The target was the RNA-binding protein KhpA from Bacillota, represented by a sequence that may cover only one domain: MNEPVPSGARALLVLLLSNLVDHPDAVRVLEQERSGAVIFRVSVHPEDVGKVVGRGGRIVKAIRNLVRAAASQEGRRAMVEVGSP

The starting binder was a 124-residue nanobody, numbered here sequentially rather than by an antibody scheme: QVQLVESGGGLVQAGGSLTLSCVASGRTSNTNTMGWFRQAPGKEREFVAAIRLVGGTTNYADSVKGRFTISRDDAKNTVYLQMNSLKPEETAVYYCAASLTIGGPPRAEKYDYWGQGTQVTVSS

Structure prediction before any mutation:
């Protein structure tokens, strides 16, 4: 049986993060399944937290909306959590 | 949780070619970069090449640019290293490595999983 191919939602999240951060070698995206949903747990370099969250949480809210929309097209529910794994 | 198994090593004459393969298994969904390192006897492990699994961006050590090509078959969860115009000084154990980070740099400490290695011997 073939190994799973990365989802479009995960690929979108990785693309967004890579364009926002200065330290991509410190960015981890860990996928965790629970009861009908996937959680993407994101950690970034401390110097990049503000770039990912944005003023008033504006950037991370946009990231969540885009990732949720992409996951919905795949029949999945997705959540993005920014913090340490 | 991620297992990496290299194959394709062996003995080759200088100027020859080899293709190395690395099959990843287990919980591979969190792996974002795969790459190759090599270690000659008495030397530190050195970076050879890496590929980002989203977007396919590749990075090569200067010493192998133009001669080595890293590629991936997503369906087989396999990464390849095509090595052309091999030199005797490229005799080493070649290791497959995988990183949970999205931008895996040419530094071994940034890679989370390692294979057992495959010997490449380039004779004069």
């Amino acid at each position: 049986m073939n190994e799973p191919v990365p989802s479009g939602a995960r690929a979108l999240l990785v693309l967004l993060l890579s364009n926002l951060v200065d330290h991509p070698d410190a960015v981890r995206v860990l996928e965790q399944e629970r009861s009908g949903a996937v959680i993407f747990r994101v950690s970034v370099h401390p110097e990049d937290v503000g770039k990912v969250v944005g003023r008033g949480g504006r950037i991370v809210k946009a990231i969540r909306n885009l990732v949720r929309a992409a996951a919905s097209q795949e029949g999945r529910r997705a959540m993005v959590e920014v913090g340490s794994p | 949780q991620v297992q990496l198994v290299e194959s394709g090593g062996g003995l080759v004459q200088a100027g020859g070619s080899l293709t190395l393969s690395c099959v990843a298994s287990g919980r591979t969904s969190n792996t974002n970069t795969m790459g190759w390192f090599r270690q000659a006897p008495g030397k530190e492990r050195e970076f050879v090449a890496a590929i980002r699994l989203v977007g396919g961006t590749t990075n090569y050590a200067d010493s192998v640019k133009g001669r080595f090509t890293i590629s991936r078959d997503d369906a087989k969860n396999t990464v390849y290293l095509q090595m052309n115009s091999l030199k005797p000084e490229e005799t080493a154990v070649y290791y497959c490595a995988a990183s949970l980070t999205i931008g895996g740099p040419p530094r071994a400490e940034k890679y989370d999983y390692w294979g057992q290695g495959t010997q490449v011997t380039v004779s004069s």

The site on the target comprised helical residues R10, A11, V14, L15, L17, S18, P24 and D25, loop residue V27, and strand residues R28 to E31. The nanobody approached it with all three binding loops, CDR1, CDR2 and CDR3. Every structure and binding outcome described here was computed rather than measured. Each design was built on the best design so far, and all swaps refer to the binder.

The first design combined R52F in CDR2 with G103M and D112W in CDR3, and its engagement with the target was predicted to fall sharply. No reliable complex was obtained. R52 had only grazed target P24, but G103 had formed a backbone hydrogen bond with that residue, and D112 a salt bridge with target R28. Lost charge pairing or crowding at the former glycine could have been responsible, although the swaps were not separated.

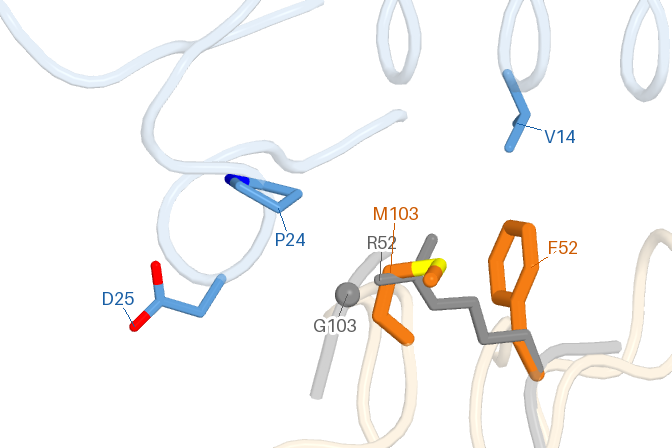
R52F and G103M, overlaid on the earlier pose near target V14, P24 and D25, with old side chains in gray, new ones in orange and target residues in blue. Each close-up shows one of several predicted models, with close polar atoms joined by dashes; the discussion ignores those that don't recur across predictions.

Introduced into the starting design, L100I in CDR3 preserved predicted binding. Leucine had rested against target R28 and L30. Isoleucine kept the R28 contact and formed a backbone hydrogen bond with target V29. Binder N32 also bonded to the V29 backbone, while binder N30 lost its backbone bond to target R10. Gains and losses appeared to balance, and the swap was not kept.

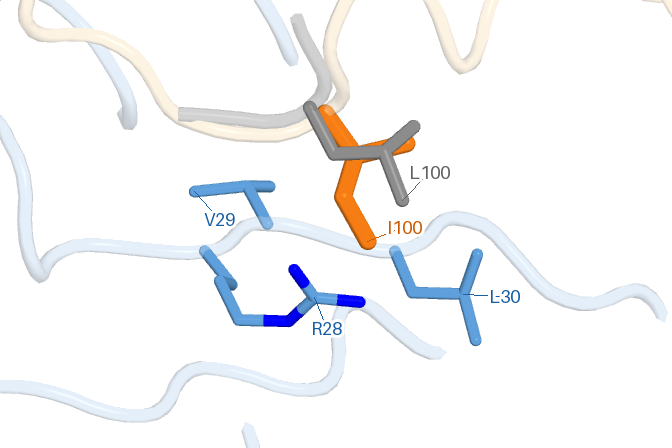
L100I beside target R28, V29 and L30.

For L100G, the prediction was again flat. Glycine only brushed target V27, R28 and V29, and binder N30 again lost its backbone bond to target R10. Removing the side chain cost so little that the leucine's packing seemed dispensable in this background, though with no gain the leucine stayed.

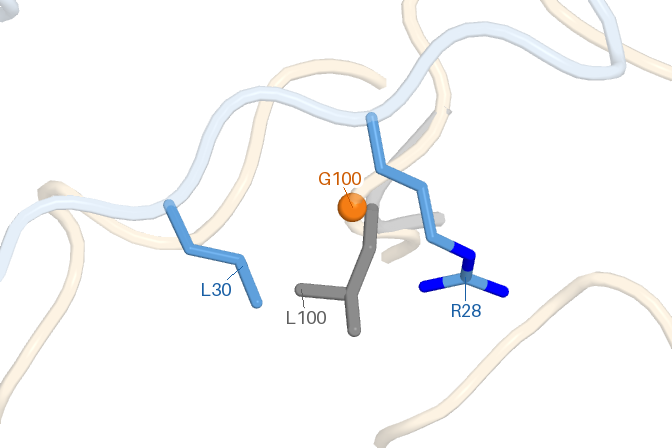
L100G beside target R28 and L30.

The T101W variant was compared with the starting design, and its modelled binding was far weaker. The small CDR3 threonine had sat against target D25, whereas tryptophan yielded no dependable pose. The large indole ring probably could not be accommodated where the loop ran close to the target.

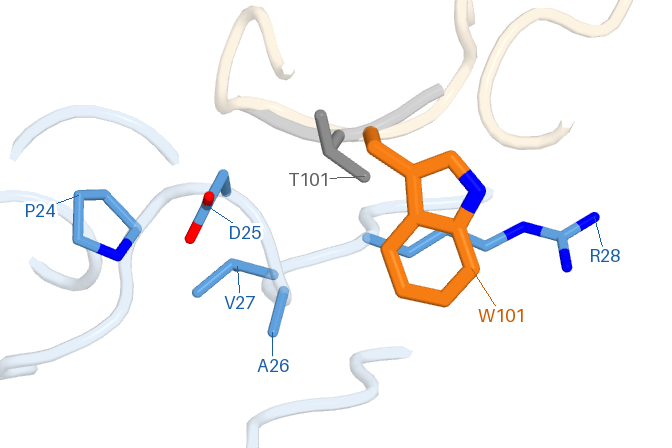
T101W near target P24, D25, A26, V27 and R28.

With L100D and T101N together, predicted engagement weakened. The original residues had contacted target R28 and L30, and D25, respectively, and the variant could not be placed with confidence. A new negative charge near target L30 and D25 may have been unfavorable, but the asparagine could equally have contributed.

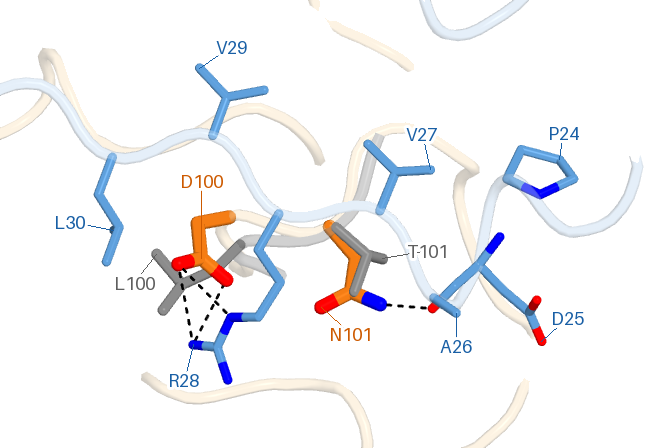
L100D and T101N along the target stretch from P24 to L30.

On its own, I102G in CDR3 greatly loosened predicted binding. The isoleucine had nestled among target V14, L17, S18, P24 and V27 while its backbone hydrogen-bonded to V27. With glycine, no convincing complex remained. Glycine can still make backbone bonds, so the result suggested that the side chain anchored the loop by filling this largely hydrophobic patch.

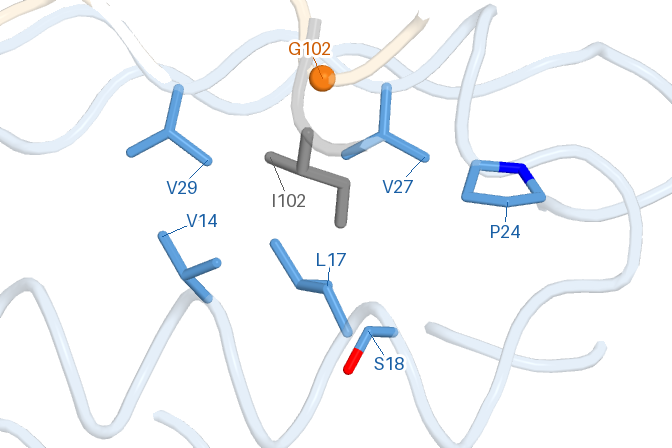
I102G, overlaid on the earlier pose among target V14, L17, S18, P24, V27 and V29.

For G26E and N32W in CDR1 combined with I102M, computed binding was far down, and the pose became uncertain. G26 had made no lasting contact, N32 had hydrogen-bonded to target R10, and I102 had filled the hydrophobic patch. Tryptophan removed a small polar partner for the arginine, and flexible methionine may have fitted less well than branched isoleucine, but neither effect was isolated.

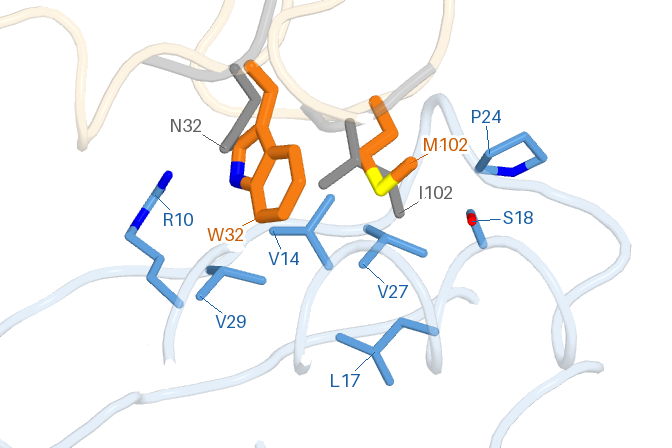
I102M and N32W, overlaid on the earlier pose near target R10, V14, L17, S18, P24, V27 and V29.

Set against the starting design, G104P in CDR3 was indistinguishable in predicted binding. Glycine had made no stable contact, and proline lightly touched target D25. The backbone bond to target P24 passed from binder G103 to I102, which lost its contact with target L17. The loop apparently adjusted to the rigid residue without net benefit, and the swap was not retained.

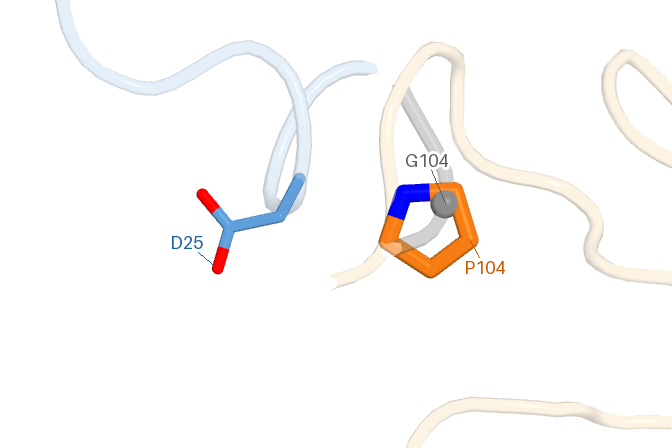
G104P beside target D25.

The S29Q variant was predicted to engage the target more strongly. This CDR1 position kept its backbone hydrogen bond to target R10, and the longer glutamine also lay against target E31. That added reach plausibly outweighed the loss of the backbone bond from binder N30 to R10. The variant became the best design so far.

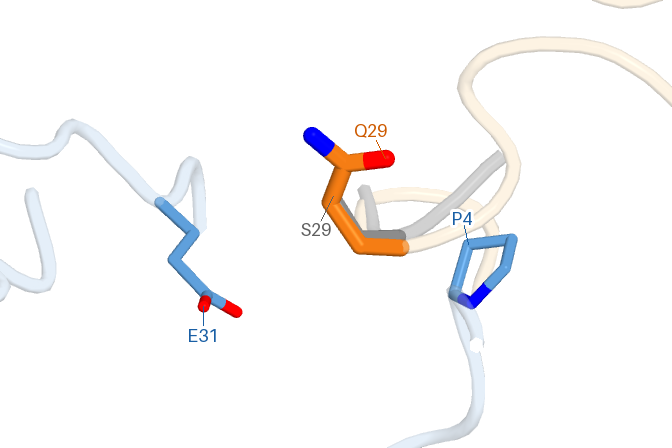
S29Q near target P4 and E31.

Added to that design, T28Y in CDR1 and R52I loosened modelled binding. Threonine had just reached target P4, while tyrosine spread across target N2, E3 and P4 and hydrogen-bonded to the E3 backbone. Isoleucine gave up the arginine's light contacts with target S18 and P24. The pose shifted, with binder V54 meeting target P6 and binder N30 losing a hydrogen bond to target R10. New contacts at the target's N-terminus apparently did not compensate, and both swaps were dropped.

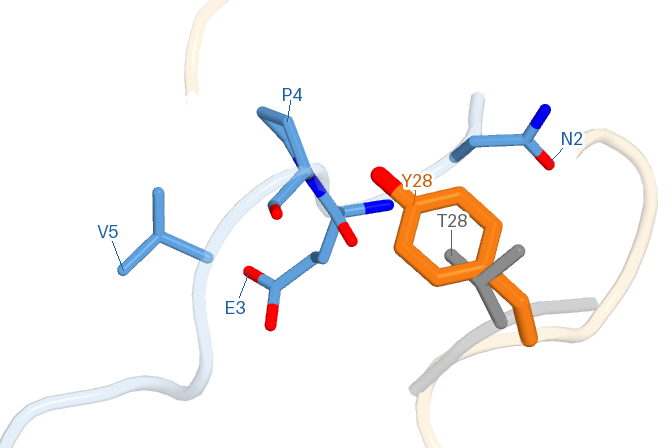
T28Y against target N2, E3, P4 and V5.

For K110Y in CDR3, predicted binding was sharply down, with no trustworthy pose. The lysine had formed a salt bridge with target D25 in the starting design, although it only skimmed that residue in the best design so far. So light a contact did not fully explain the loss. A positive charge near the aspartate may still have mattered, or the aromatic ring may have disturbed the loop.

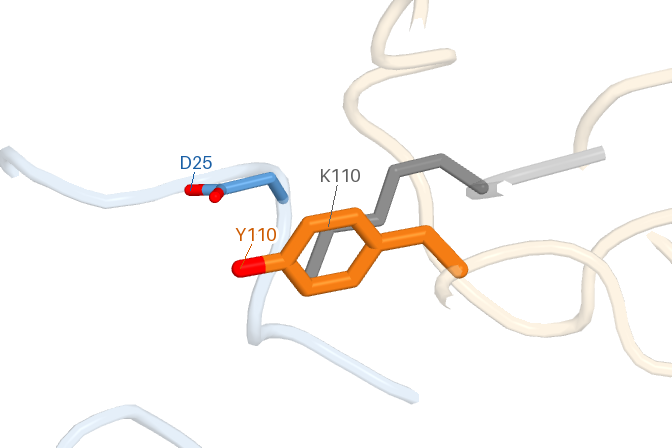
K110Y near target D25.

Compared with the best design so far, L100V was far inferior in computed binding. Leucine had contacted target R28 in this background, while valine contacted both R28 and L30, and binder N30 gained packing against target E31. These contacts did not explain the decline, particularly as isoleucine and glycine had been tolerated before S29Q was added.

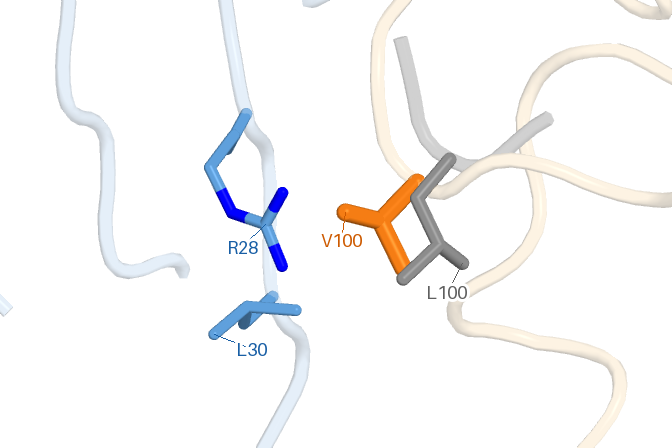
L100V beside target R28 and L30.

With N32D, engagement was predicted to intensify. The hydrogen bond from asparagine to target R10 became a salt bridge from aspartate, although binder N30 lost a hydrogen bond to the same arginine. Aspartate is nearly the same size as asparagine, so it probably supplied a complementary charge without demanding more room. The swap was carried forward alongside S29Q.

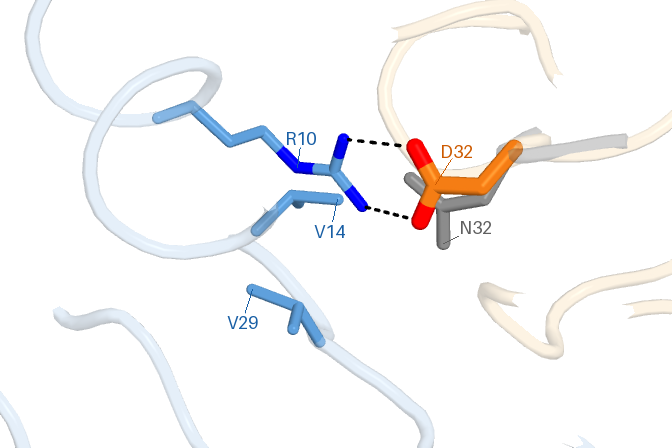
N32D near target R10, V14 and V29.

Introduced together into CDR3, P105A and A108P tightened predicted binding. Alanine at 105 lay against target D25 as proline had, and position 108 made no persistent contact before or after. The only new contact was closer packing of binder R52 against target P24. Relocating the proline may have favored a better loop shape, but the contacts offered little explanation and neither swap could be credited alone. Both were kept.

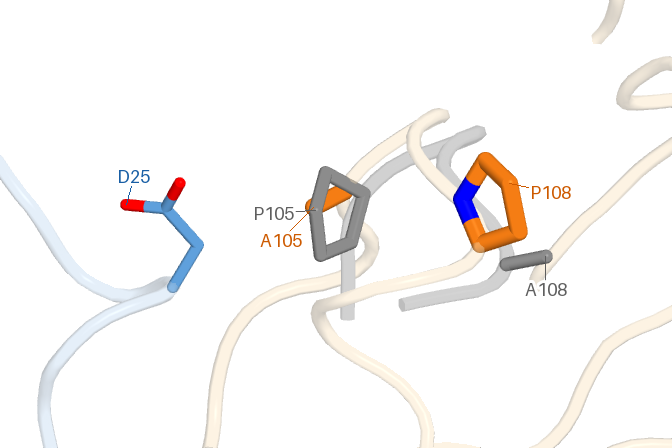
P105A and A108P near target D25.

For R52Y with V54P in CDR2, the prediction was a steep drop in binding. R52 had rested on target P24, and V54 on the hydrophobic helix face formed by target A11, V14 and L15. The variant had no well-defined pose. Proline may have distorted the loop that presented the valine, or tyrosine may have fitted poorly near P24.

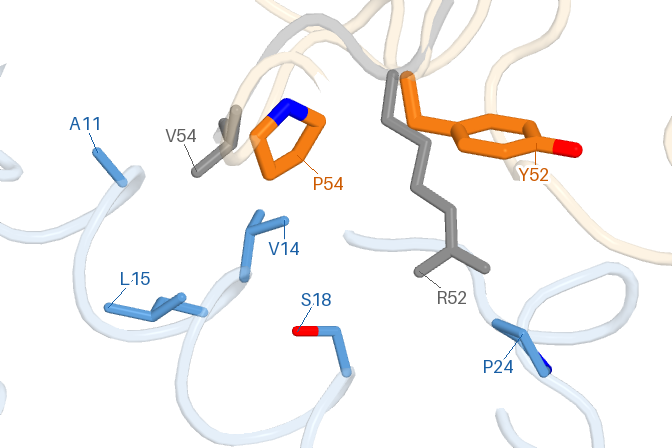
V54P and R52Y, overlaid on the earlier pose near target A11, V14, L15, S18 and P24.

Tested alone against the best design so far, R52H gave weaker modelled binding and was not adopted. Arginine had leaned against target P24, whereas histidine made no sustained contact. The shorter side chain probably could not span the gap in this background.

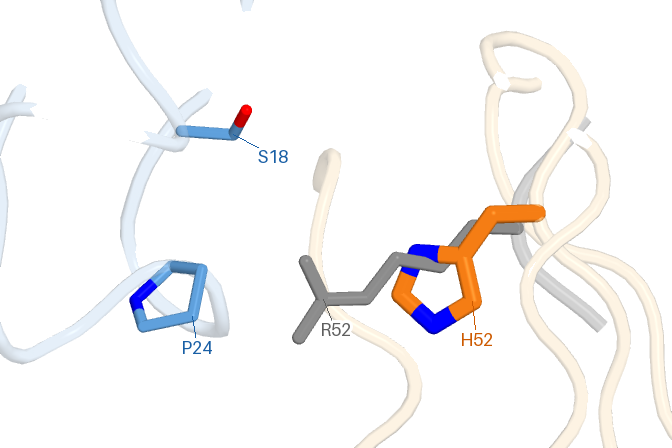
R52H near target S18 and P24.

Engagement of the variant carrying D32M and I102G was predicted to fade severely, and no credible complex emerged. The swaps removed both the salt bridge to target R10 and the side chain lodged among target V14, L17, S18, P24 and V27. Since I102G had been highly damaging by itself, the result said little about the separate cost of methionine.

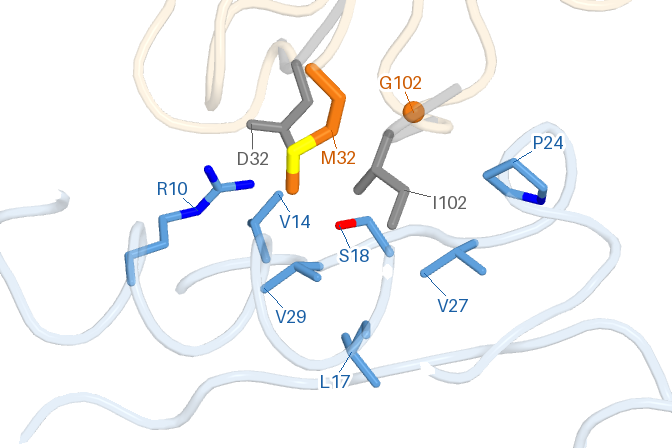
I102G and D32M, overlaid on the earlier pose near target R10, V14, L17, S18, P24, V27 and V29.

Added to the best design so far, T31I and T33I in CDR1, together with R52H, strengthened predicted binding. Neither threonine had maintained a target contact. I31 grazed target R10, I33 made no consistent contact, and H52 again gave up target P24. Binder N30 regained its backbone bond to R10, while L100 lost its packing against target R28. Because R52H alone had been unfavorable, one or both isoleucines probably offset its cost or changed its surroundings, perhaps by reshaping CDR1. All three swaps were kept.

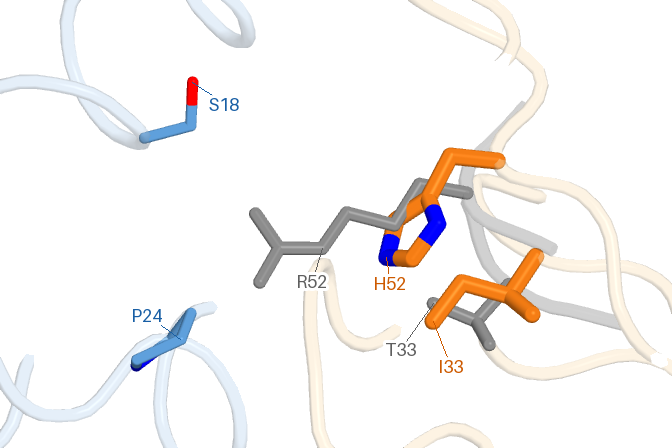
R52H and T33I near target S18 and P24.

This last design was the best overall, carrying S29Q, T31I, N32D, T33I, R52H, P105A and A108P. Its predicted binding was far better than that of the start, and its interface was modelled with confidence. Its sequence was: QVQLVESGGGLVQAGGSLTLSCVASGRTQNIDIMGWFRQAPGKEREFVAAIHLVGGTTNYADSVKGRFTISRDDAKNTVYLQMNSLKPEETAVYYCAASLTIGGAPRPEKYDYWGQGTQVTVSS

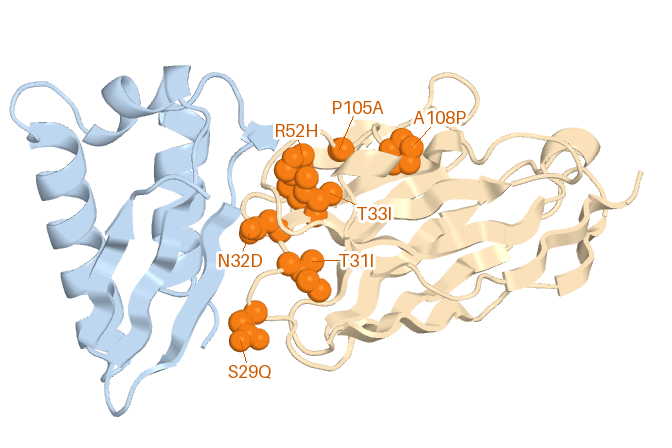
The final complex, with the target in pale blue, the binder in pale orange and side chains that differ from the start as orange spheres.

Overall, the predictions favored a hydrophobic anchor surrounded by complementary charges. Binder I102 filled the patch formed by target V14, L17, S18, P24 and V27, with backbone bonds from I102 and G103 securing the loop. Nearby, a small T101 lay against target D25 and R28, and nonpolar V54 covered target A11, V14 and L15. Acidic binder residues D32 and D112 paired with target R10 and R28, respectively, while basic R107 and K110 paired with target D25. In CDR1, Q29 and N30 bonded to target R10 through their backbones and reached the strand at target L30 and E31. Evidence from single swaps was clearest for isoleucine at 102, aspartate at 32, glutamine at 29, threonine at 101 and lysine at 110.

The predictions disfavored stripping the side chain from 102, placing tryptophan at 101 or tyrosine at 110, and, for unclear reasons, valine at 100. Bulky residues at 32, 103 and 112 and proline at 54 appeared only in unfavorable combinations, so the case against each was weaker. The effect of histidine at 52 depended on accompanying swaps, and additional contacts alone did not reliably improve predicted binding.